Side-chain substitutions in a minibinder against cyanophycinase

The target is cyanophycinase from Chloroflexota.

Target sequence: MNGLIALLGSGEYLPVMNEVDSYLLANCGANSRKPRVVCLPTAAGQEGPKSVARWSNMGVEHFTKLGAEVQALPVINKESANDPNHASAVENADVIYFSGGNPNYLYQTMKDSLVWEAAQKAWARGAVYAGCSAGAMILSKEMPDFRAAGIRSTVAFGILPIASLLPHFNAMPLFGKPLLATLRRRLRDGEIMLGVDEDTAIVGRRNEEWTVMGKSKAHAFTRDDSKTYVAGEKFFLGK

Starting minibinder sequence: DQEKKERKMKKFYEVLEKKSAEFLEDLKKNKKKLSQEDIEDKIIAFYGKVVLALDKKRNPVYSGDDDDDEDLEDYFR

Backbone model:
């Protein structure tokens, strides 16, 4: 049985997400032992060693306070993504957590890597996948190409039946309407696009109901319709 | 300390709103010169810059180097 997936609009490693993260730790399959959390700062891998250390330290501090056995893995490029020691740590984790940054870089670094293969194996075993911002976006079918000036969408892993996911959704009051109109116009029949607000997550399993958790809202769009869900509400992503 | 972080974040959102308004105004001025696809690509490109900026700013470095002199507009370059 595949594990839970948590998709965050923002807020990774912050106290505002303690309730969400505690829920993940309680449902990760660790049972009576301490949950093992692996934090991956890969999306920030091109931002330099200070940025990578920031993300790593935040993740370790946050999940240690929540009672987990935590490590941050310096998976920052293709070479480190193919390190068998990192892959082993990921494969043995109960929660695998990708923090934010550049989703295109995260995708390219993880594609065909030992670490990504290990993450999929762990998730198939029942481990939790948690992704914030970039880490959430790569599970969609497509995502904007942030590096090529966003001229067109690029392929993502397509693990979830959603066309794309927009993190930080409530942070763009003036820009959000034209962005949404643009992205909805590009949706094909039956495709779903998600928006996840800041400090908010949707949590579920593939082919089951998803629950909105955290401070604000999640949004589901098709070409012709939209639906907004507040914390505690449930919805289906579709099949 | 927490109040200071919130004030800095509020200032960042103000810059974001300003940059968004500037982008939309520029797009409106050039709309007749651009195909619908070009308009859409520019909107998506700006979104990418916004997401990258928000991620960097919302989760600052633990090192404690919160520089009051930082140019918040640099996040959008």
């Amino acid at each position: 049985m595949n594990g839970l997936i948590a998709l965050l609009g923002s807020g990774e490693y912050l106290p505002v997400m303690n309730e969400v993260d505690s829920y993940l730790l309680a449902n990760c399959g660790a049972n009576s032992r301490k949950p093992r959390v692996v934090c991956l700062p890969t999306a920030a891998g091109q931002e330099g060693p200070k940025s990578v250390a920031r993300w790593s330290n935040m993740g370790v501090e946050h999940f240690t306070k929540l009672g987990a056995e935590v490590q941050a893995l310096p998976v920052i490029n293709k070479e480190s993504a193919n390190d068998p020691n990192h892959a082993s740590a990921v494969e043995n984790a109960d929660v695998i957590y990708f923090s934010g940054g550049n989703p295109n870089y995260l995708y390219q670094t993880m594609k065909d890597s030992l670490v990504w293969e290990a993450a999929q194996k762990a998730w198939a075993r029942g481990a939790v996948y948690a992704g914030c911002s970039a880490g959430a976006m790569i599970l969609s079918k497509e995502m904007p190409d942030f590096r090529a000036a966003g001229i067109r969408s690029t392929v993502a892993f397509g693990i979830l039946p959603i066309a794309s996911l927009l993190p930080h959704f409530n942070a763009m009051p003036l820009f959000g309407k034209p962005l949404l109109a643009t992205l909805r116009r590009r949706l094909r029949d039956g495709e779903i696009m998600l928006g996840v607000d800041e400090d908010t997550a949707i949590v579920g399993r593939r082919n089951e109901e998803w629950t909105v958790m955290g401070k604000s809202k999640a949004h589901a769009f098709t070409r012709d319709d939209s639906k907004t869900y507040v914390a505690g509400e449930k919805f289906f992503l579709g099949k | 300390d927490q109040e200071k972080k919130e004030r800095k974040m509020k200032k960042f959102y103000e810059v974001l709103e300003k940059k968004s308004a500037e982008f939309l105004e520029d797009l409106k001025k050039n709309k007749k010169k651009l195909s619908q696809e070009d308009i859409e690509d520019k909107i998506i490109a700006f979104y990418g810059k916004v997401v990258l900026a928000l991620d960097k700013k919302r989760n600052p470095v633990y090192s404690g180097d919160d520089d009051d002199d930082e140019d918040l507009e640099d996040y959008f370059r």

All structures and binding outcomes here are computer predictions, not measurements.

Variant 1. The starting design is the first reference, and the substitution is Asp41 to Asn, in the binder's second helix. The aspartate rests against target Ile151 and forms a salt bridge with Arg186. In predicted binding, the variant roughly matches the reference. Asn41 instead touches target Arg152, which also pairs with binder Glu37, so one salt bridge may make up for the other. The substitution is not kept.

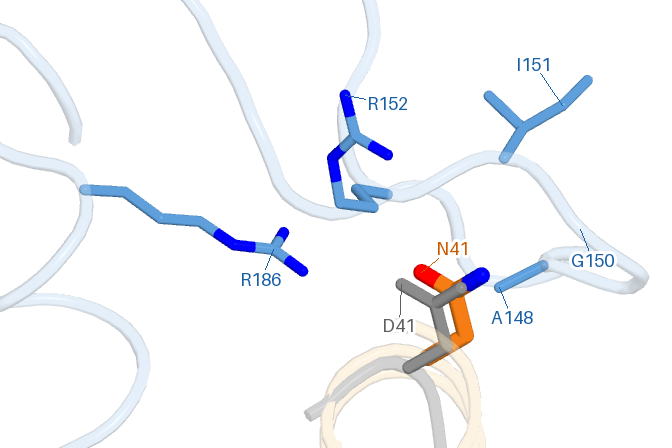
Binder Asp41 to Asn near target Ile151, Arg152 and Arg186, with the old side chain gray, the new one orange and target residues blue. Throughout, dashed lines are the polar contacts of just the one model drawn; a bond that most other predictions lack is treated as absent in the text.

Variant 2. The binder takes Leu16 to Phe, Asp41 to Glu and Leu54 to Arg. On the target, Leu16 grazes Ala171, Asp41 meets Ile151 and Arg186, and Leu54 lies against His168. For this set, predicted binding is steady, and the reference stands. Glu41 and Arg54 form salt bridges with target Arg147 and Glu198, respectively, while Phe16 only brushes target Pro173. Binder Tyr13 loses its hydrogen bond to target Glu198, among other losses that may cancel the gains.

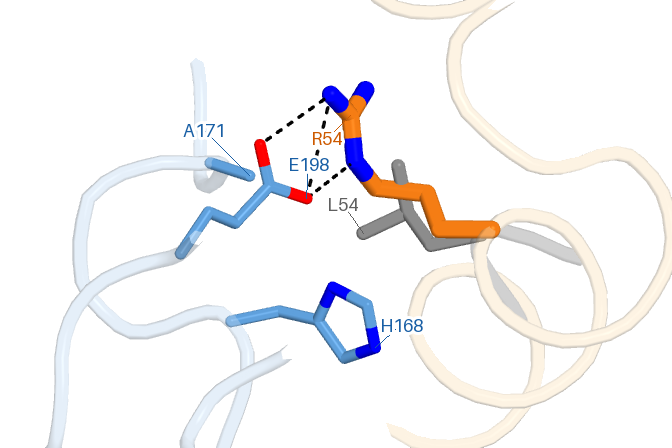
Binder Leu54 to Arg, with target His168, Ala171 and Glu198.

Variant 3. Glu17 to Lys reverses a charge in the binder's first helix, where the glutamate leans on target Leu174. The predicted result is a gain in binding over the reference. Lys17 keeps that contact and adds target Pro173. No new salt bridge appears, so the benefit may come from lysine's long hydrocarbon stem lying along this nonpolar patch. This variant becomes the reference.

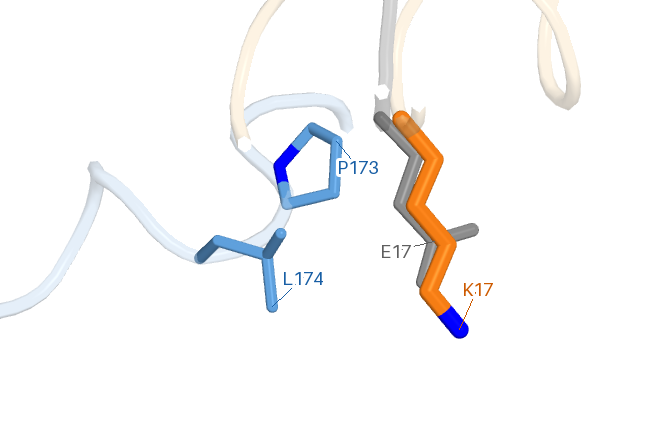
Binder Glu17 to Lys, with target Pro173 and Leu174.

Variant 4. Ser20 to Met, Ala21 to Tyr and Val61 to Tyr come together. Binder Ser20 touches target Pro173 and Leu174 and hydrogen-bonds to the proline's backbone, Ala21 grazes target Leu174, and Val61 meets target Arg54. The set is predicted to underperform the reference and is dropped. Met20 reaches target Met172 and Phe175 and Tyr21 settles on Leu174, while Tyr61 scarcely reaches Arg54. The hydrogen bond is gone, and binder Leu16 and Lys17 both leave Pro173. Extra bulk may displace the first helix, though no single substitution can be blamed.

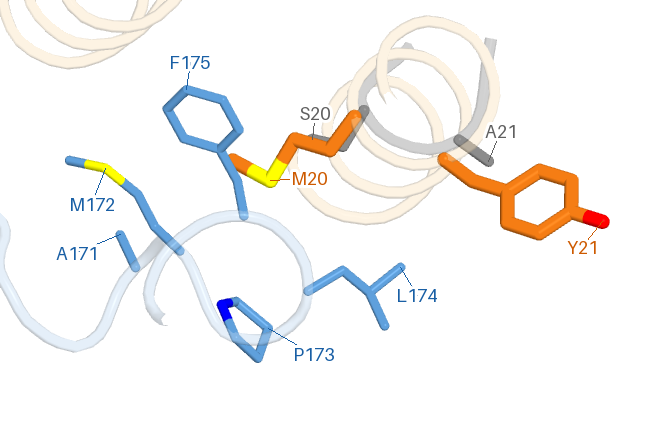
Binder Ser20 to Met and Ala21 to Tyr, beside target Ala171 through Phe175.

Variant 5. Asp41 to Asn returns, now in the binder carrying Lys17, where the aspartate pairs with target Arg186. Computed binding holds level, so the reference stays. Asn41 makes only glancing contact with target Gly150, Arg152 and Arg186, and binder Ala45 picks up target Ala148. This salt bridge again appears dispensable.

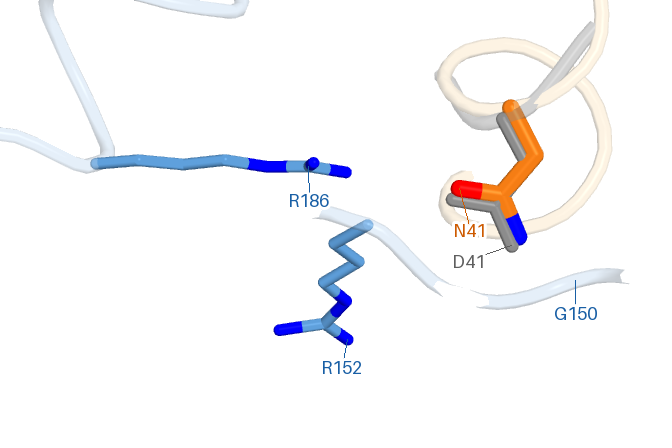
Binder Asp41 to Asn, with target Gly150, Arg152 and Arg186.

Variant 6. Phe46 to Tyr adds a hydroxyl to a binder ring that sits against target Phe175. The prediction is parity with the reference, and the substitution is set aside. Tyr46 keeps the same partner, suggesting that the ring supplies the contact and the hydroxyl adds little.

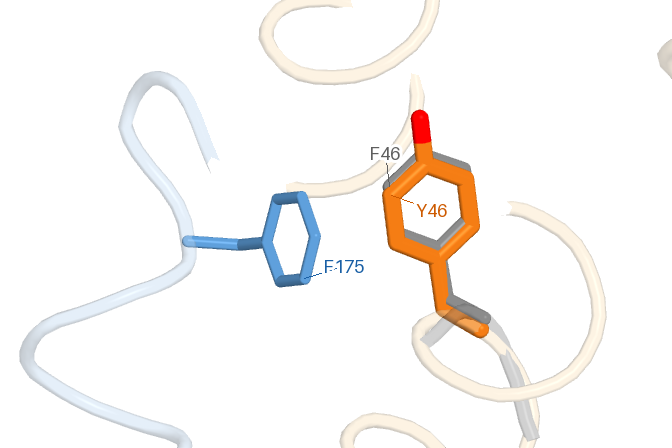
Binder Phe46 to Tyr, beside target Phe175.

Variant 7. Ile43 to Leu moves a branch in the binder side chain that covers target Pro178 and Leu179. The variant is expected to bind about as well as the reference, which is retained. Leu43 covers the same pair, so this nonpolar surface seems to accept either shape.

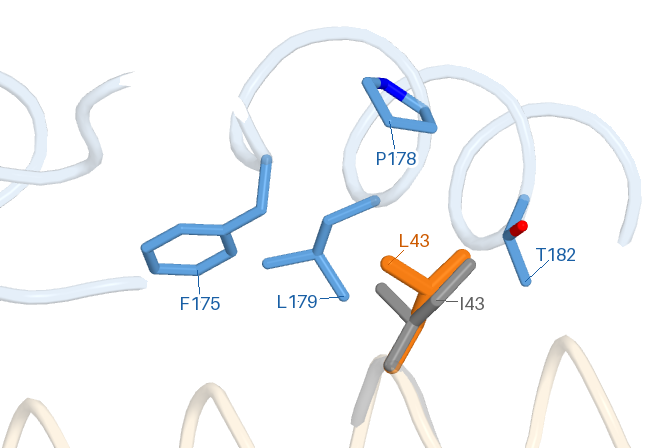
Binder Ile43 to Leu, with target Phe175, Pro178, Leu179 and Thr182.

Variant 8. Asn59 to Ser shortens a residue that touches target Arg54, late in the binder's second helix. Predicted binding is essentially unchanged. Ser59 lies against target Trp55 instead, probably an even trade of one modest contact for another, and is not carried forward.

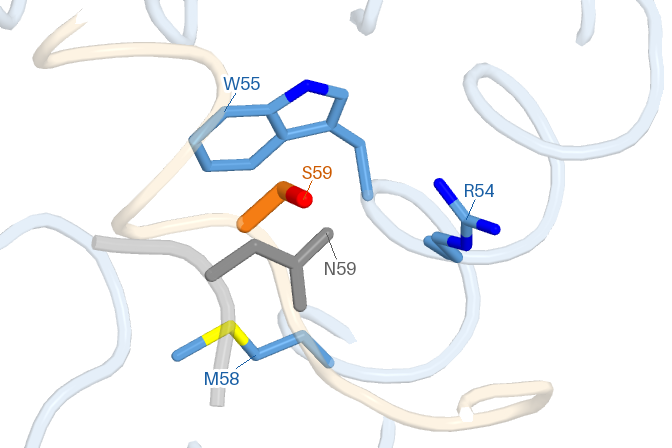
Binder Asn59 to Ser, with target Arg54, Trp55 and Met58.

Variant 9. Asn59 to Gln lengthens the same binder residue beside target Arg54. Modelled binding comes out on a par with the reference, which remains in place. Gln59 hydrogen-bonds to target Ser51 and touches Arg54 and Trp55, while binder Val61 loses Arg54. New hydrogen bonds may yield little when they replace bonds to water.

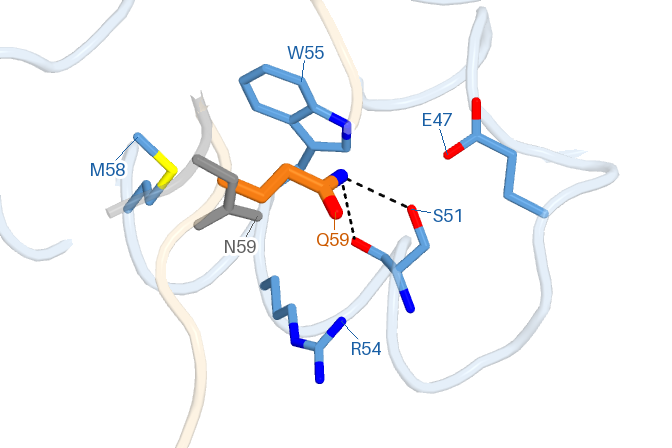
Binder Asn59 to Gln, with target Ser51, Arg54 and Trp55.

Variant 10. Leu16 to Phe, Tyr47 to Trp and Val51 to Leu enlarge three binder residues. Leu16 touches target Pro173, and Val51 meets target Phe146 and Pro167. Tyr47 nestles among target Phe146, Leu166, Met172, Phe175 and Leu179, hydrogen-bonding to the backbone of Pro167. The set falls far below the reference in predicted binding and is discarded. All three replacements find additional nonpolar partners, including target Met137 for Trp47 and Leu51, but Trp47 lacks the hydrogen bond. That loss or crowding of the pocket could be responsible, though the substitutions are not tested separately.

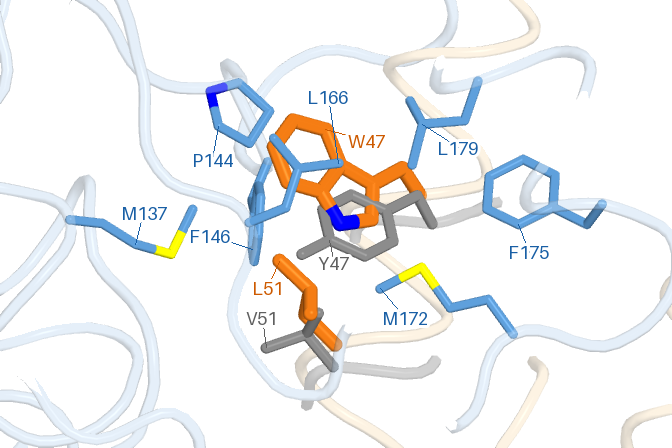
Binder Tyr47 to Trp and Val51 to Leu, with target Met137, Phe146, Leu166, Met172 and Phe175.

Variant 11. The substitutions are Glu40 to Thr, Leu54 to Asn and Asp55 to Glu. Binder Glu40 touches target Thr182 and forms salt bridges with Arg185 and Arg186. Leu54 rests on target His168, and Asp55 hydrogen-bonds to target Ser133, His168 and the Gly101 backbone. Predicted binding is much lower, and the set is rejected. Asn54 still touches His168, but Thr40 forms neither salt bridge, Glu55 loses the bond to Gly101, and binder Asp41 no longer pairs with Arg186. Losing these polar links together plausibly explains the drop.

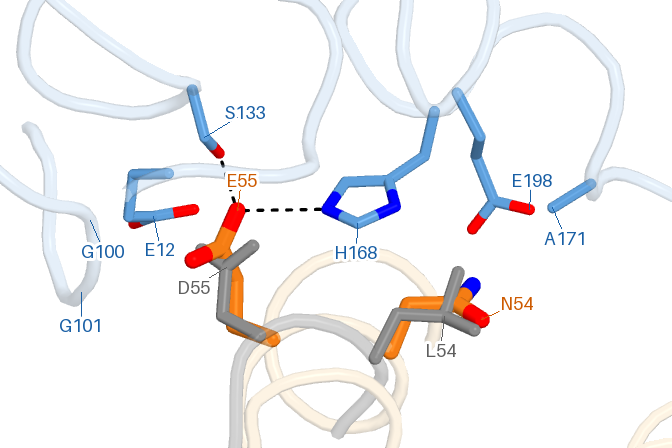
Binder Asp55 to Glu and Leu54 to Asn, with target Gly101, Ser133 and His168.

Variant 12. Asp38 to Glu accompanies Phe46 to Tyr and Asn59 to Ala. Binder Asp38 has no lasting target contact, while Phe46 and Asn59 touch target Phe175 and Arg54, respectively. The computed result is a near tie, leaving the reference unchanged. Glu38 remains unengaged, Tyr46 keeps Phe175, and Ala59 meets target Trp55 and Met58. The asparagine at position 59 again seems easy to replace.

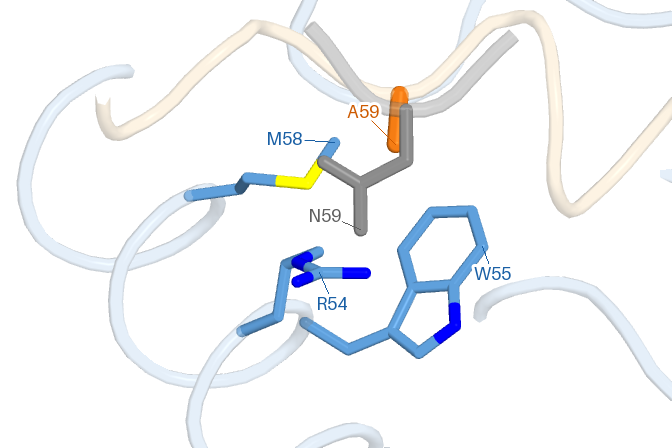
Binder Asn59 to Ala, with target Arg54, Trp55 and Met58.

Variant 13. Leu52 to Met alters a binder residue lying against target Gly101, Asn102 and Phe146. The variant is predicted to match the reference closely and is not adopted. Met52 retains Asn102 and Phe146, so a flexible nonpolar chain of similar size appears to serve equally well.

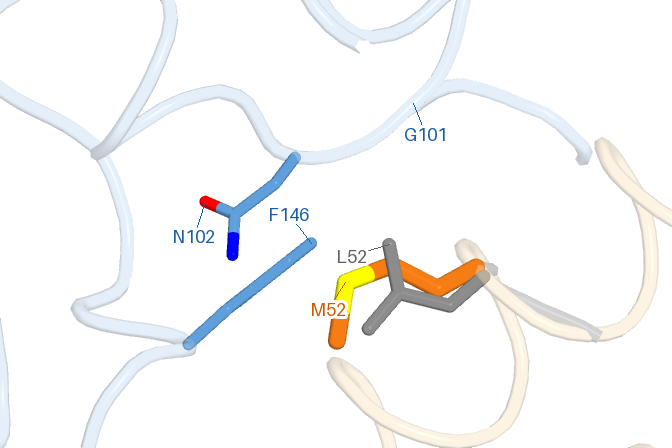
Binder Leu52 to Met, with target Gly101, Asn102 and Phe146.

Variant 14. Glu40 to Trp replaces the binder acid that touches target Thr182 and pairs with Arg185 and Arg186. For this substitution, predicted binding is far lower, so Glu40 stays. Trp40 lies against target Arg152, Leu183 and Arg186 but cannot form salt bridges, and binder Lys17 and Ser20 lose interactions with target Pro173. This variant isolates position 40: its negative charge probably matters, although tryptophan's bulk may also disturb the fit.

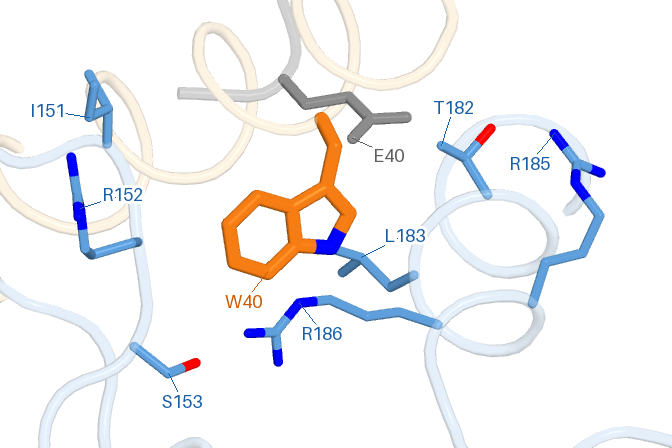
Binder Glu40 to Trp, with target Arg152, Thr182, Leu183, Arg185 and Arg186.

Variant 15. Gly48 to Ser adds a small side chain where the binder only skims target Phe146. The model puts binding about level with the reference, and glycine is retained. Ser48 makes fuller contact with Phe146, but binder Val51 and Leu52 lose target Pro167 and Gly101, respectively, which may offset the benefit.

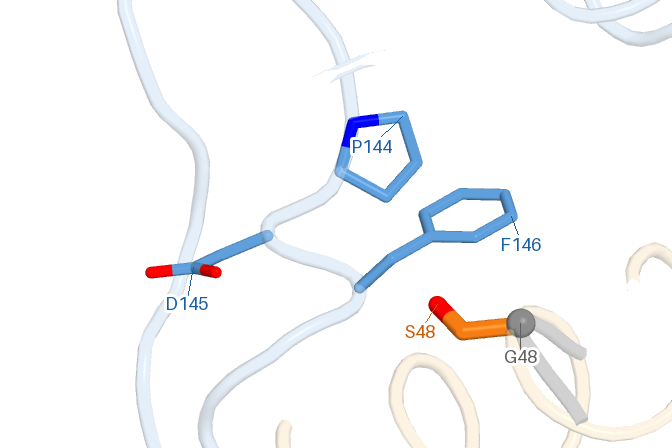
Binder Gly48 to Ser, with target Pro144, Asp145 and Phe146.

Variant 16. The binder takes Gln36 to Tyr, Glu40 to Thr and Leu54 to Gln. Gln36 grazes target Arg185, Glu40 pairs with target Arg185 and Arg186, and Leu54 touches target His168. The set is predicted to underperform the reference by a wide margin and is not kept. Tyr36 hydrogen-bonds to the backbone of target Thr182 and Gln54 keeps His168, while Thr40 merely touches Arg186. Every variant lacking Glu40 fares much worse, which points to the lost salt bridges, though a polar residue at position 54 may contribute.

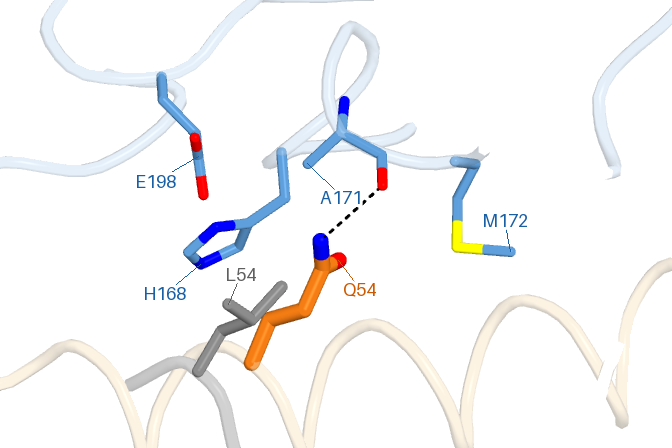
Binder Leu54 to Gln, with target His168, Ala171, Met172 and Glu198.

Variant 17. Asp41 to Asn is combined with Asn59 to Asp and Pro60 to Lys. Binder Asp41 pairs with target Arg186, Asn59 touches target Arg54, and Pro60 brushes target Met58. Predicted binding is higher, and this variant becomes the reference. Asn41 hydrogen-bonds to target Arg186 and the Gly150 backbone. Asp59 forms a salt bridge with target Arg54 and a hydrogen bond with Trp55, while Lys60 lies against Arg54 despite their like charges. Since Asn41 alone and uncharged replacements at position 59 change little, the new salt bridge is a plausible cause. Removing a helical proline may also help, and the credit cannot be divided.

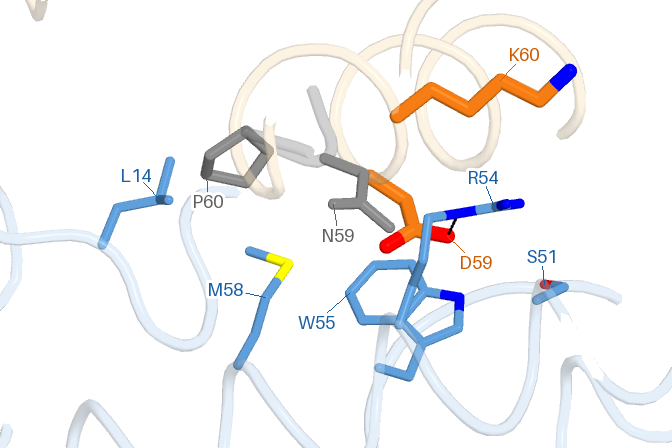
Binder Asn59 to Asp and Pro60 to Lys, with target Arg54, Trp55 and Met58.

The best design is variant 17, which carries Glu17 to Lys, Asp41 to Asn, Asn59 to Asp and Pro60 to Lys. Its predicted binding is far better than that of the starting design, and its interface is modelled with confidence.

Final sequence: DQEKKERKMKKFYEVLKKKSAEFLEDLKKNKKKLSQEDIENKIIAFYGKVVLALDKKRDKVYSGDDDDDEDLEDYFR

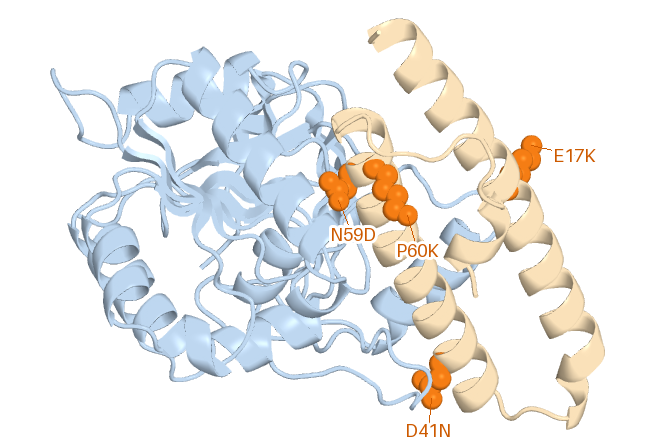
The final complex, with the target pale blue, the binder pale orange and side chains that differ from the start as orange spheres.

The predictions favor a binder with a closely fitted nonpolar core and acids facing the target's arginines. At the center, binder Tyr47 sits among target Phe146, Leu166, Met172, Phe175 and Leu179 and bonds to the Pro167 backbone. Nonpolar binder residues at positions 43, 44, 46, 50, 51 and 52 surround it, with conservative substitutions tolerated at 43, 46 and 52. In the binder's first helix, lysine is preferred to glutamate at 17, and a small serine at 20 fits against target Pro173.

Among the binder's polar residues, the case is clearest for Glu40, facing target Arg185 and Arg186, whereas position 41 needs no charge. The favored design also keeps Asp55 bonded to target Gly101, Ser133 and His168, and places Asp59 and Lys60 by target Arg54, though these choices are tested only in combinations. The predictions argue against removing the acid at 40 and, less certainly, against enlarging positions 20 and 21 or 47 and 51, where touching more of the target does not bring better predicted binding.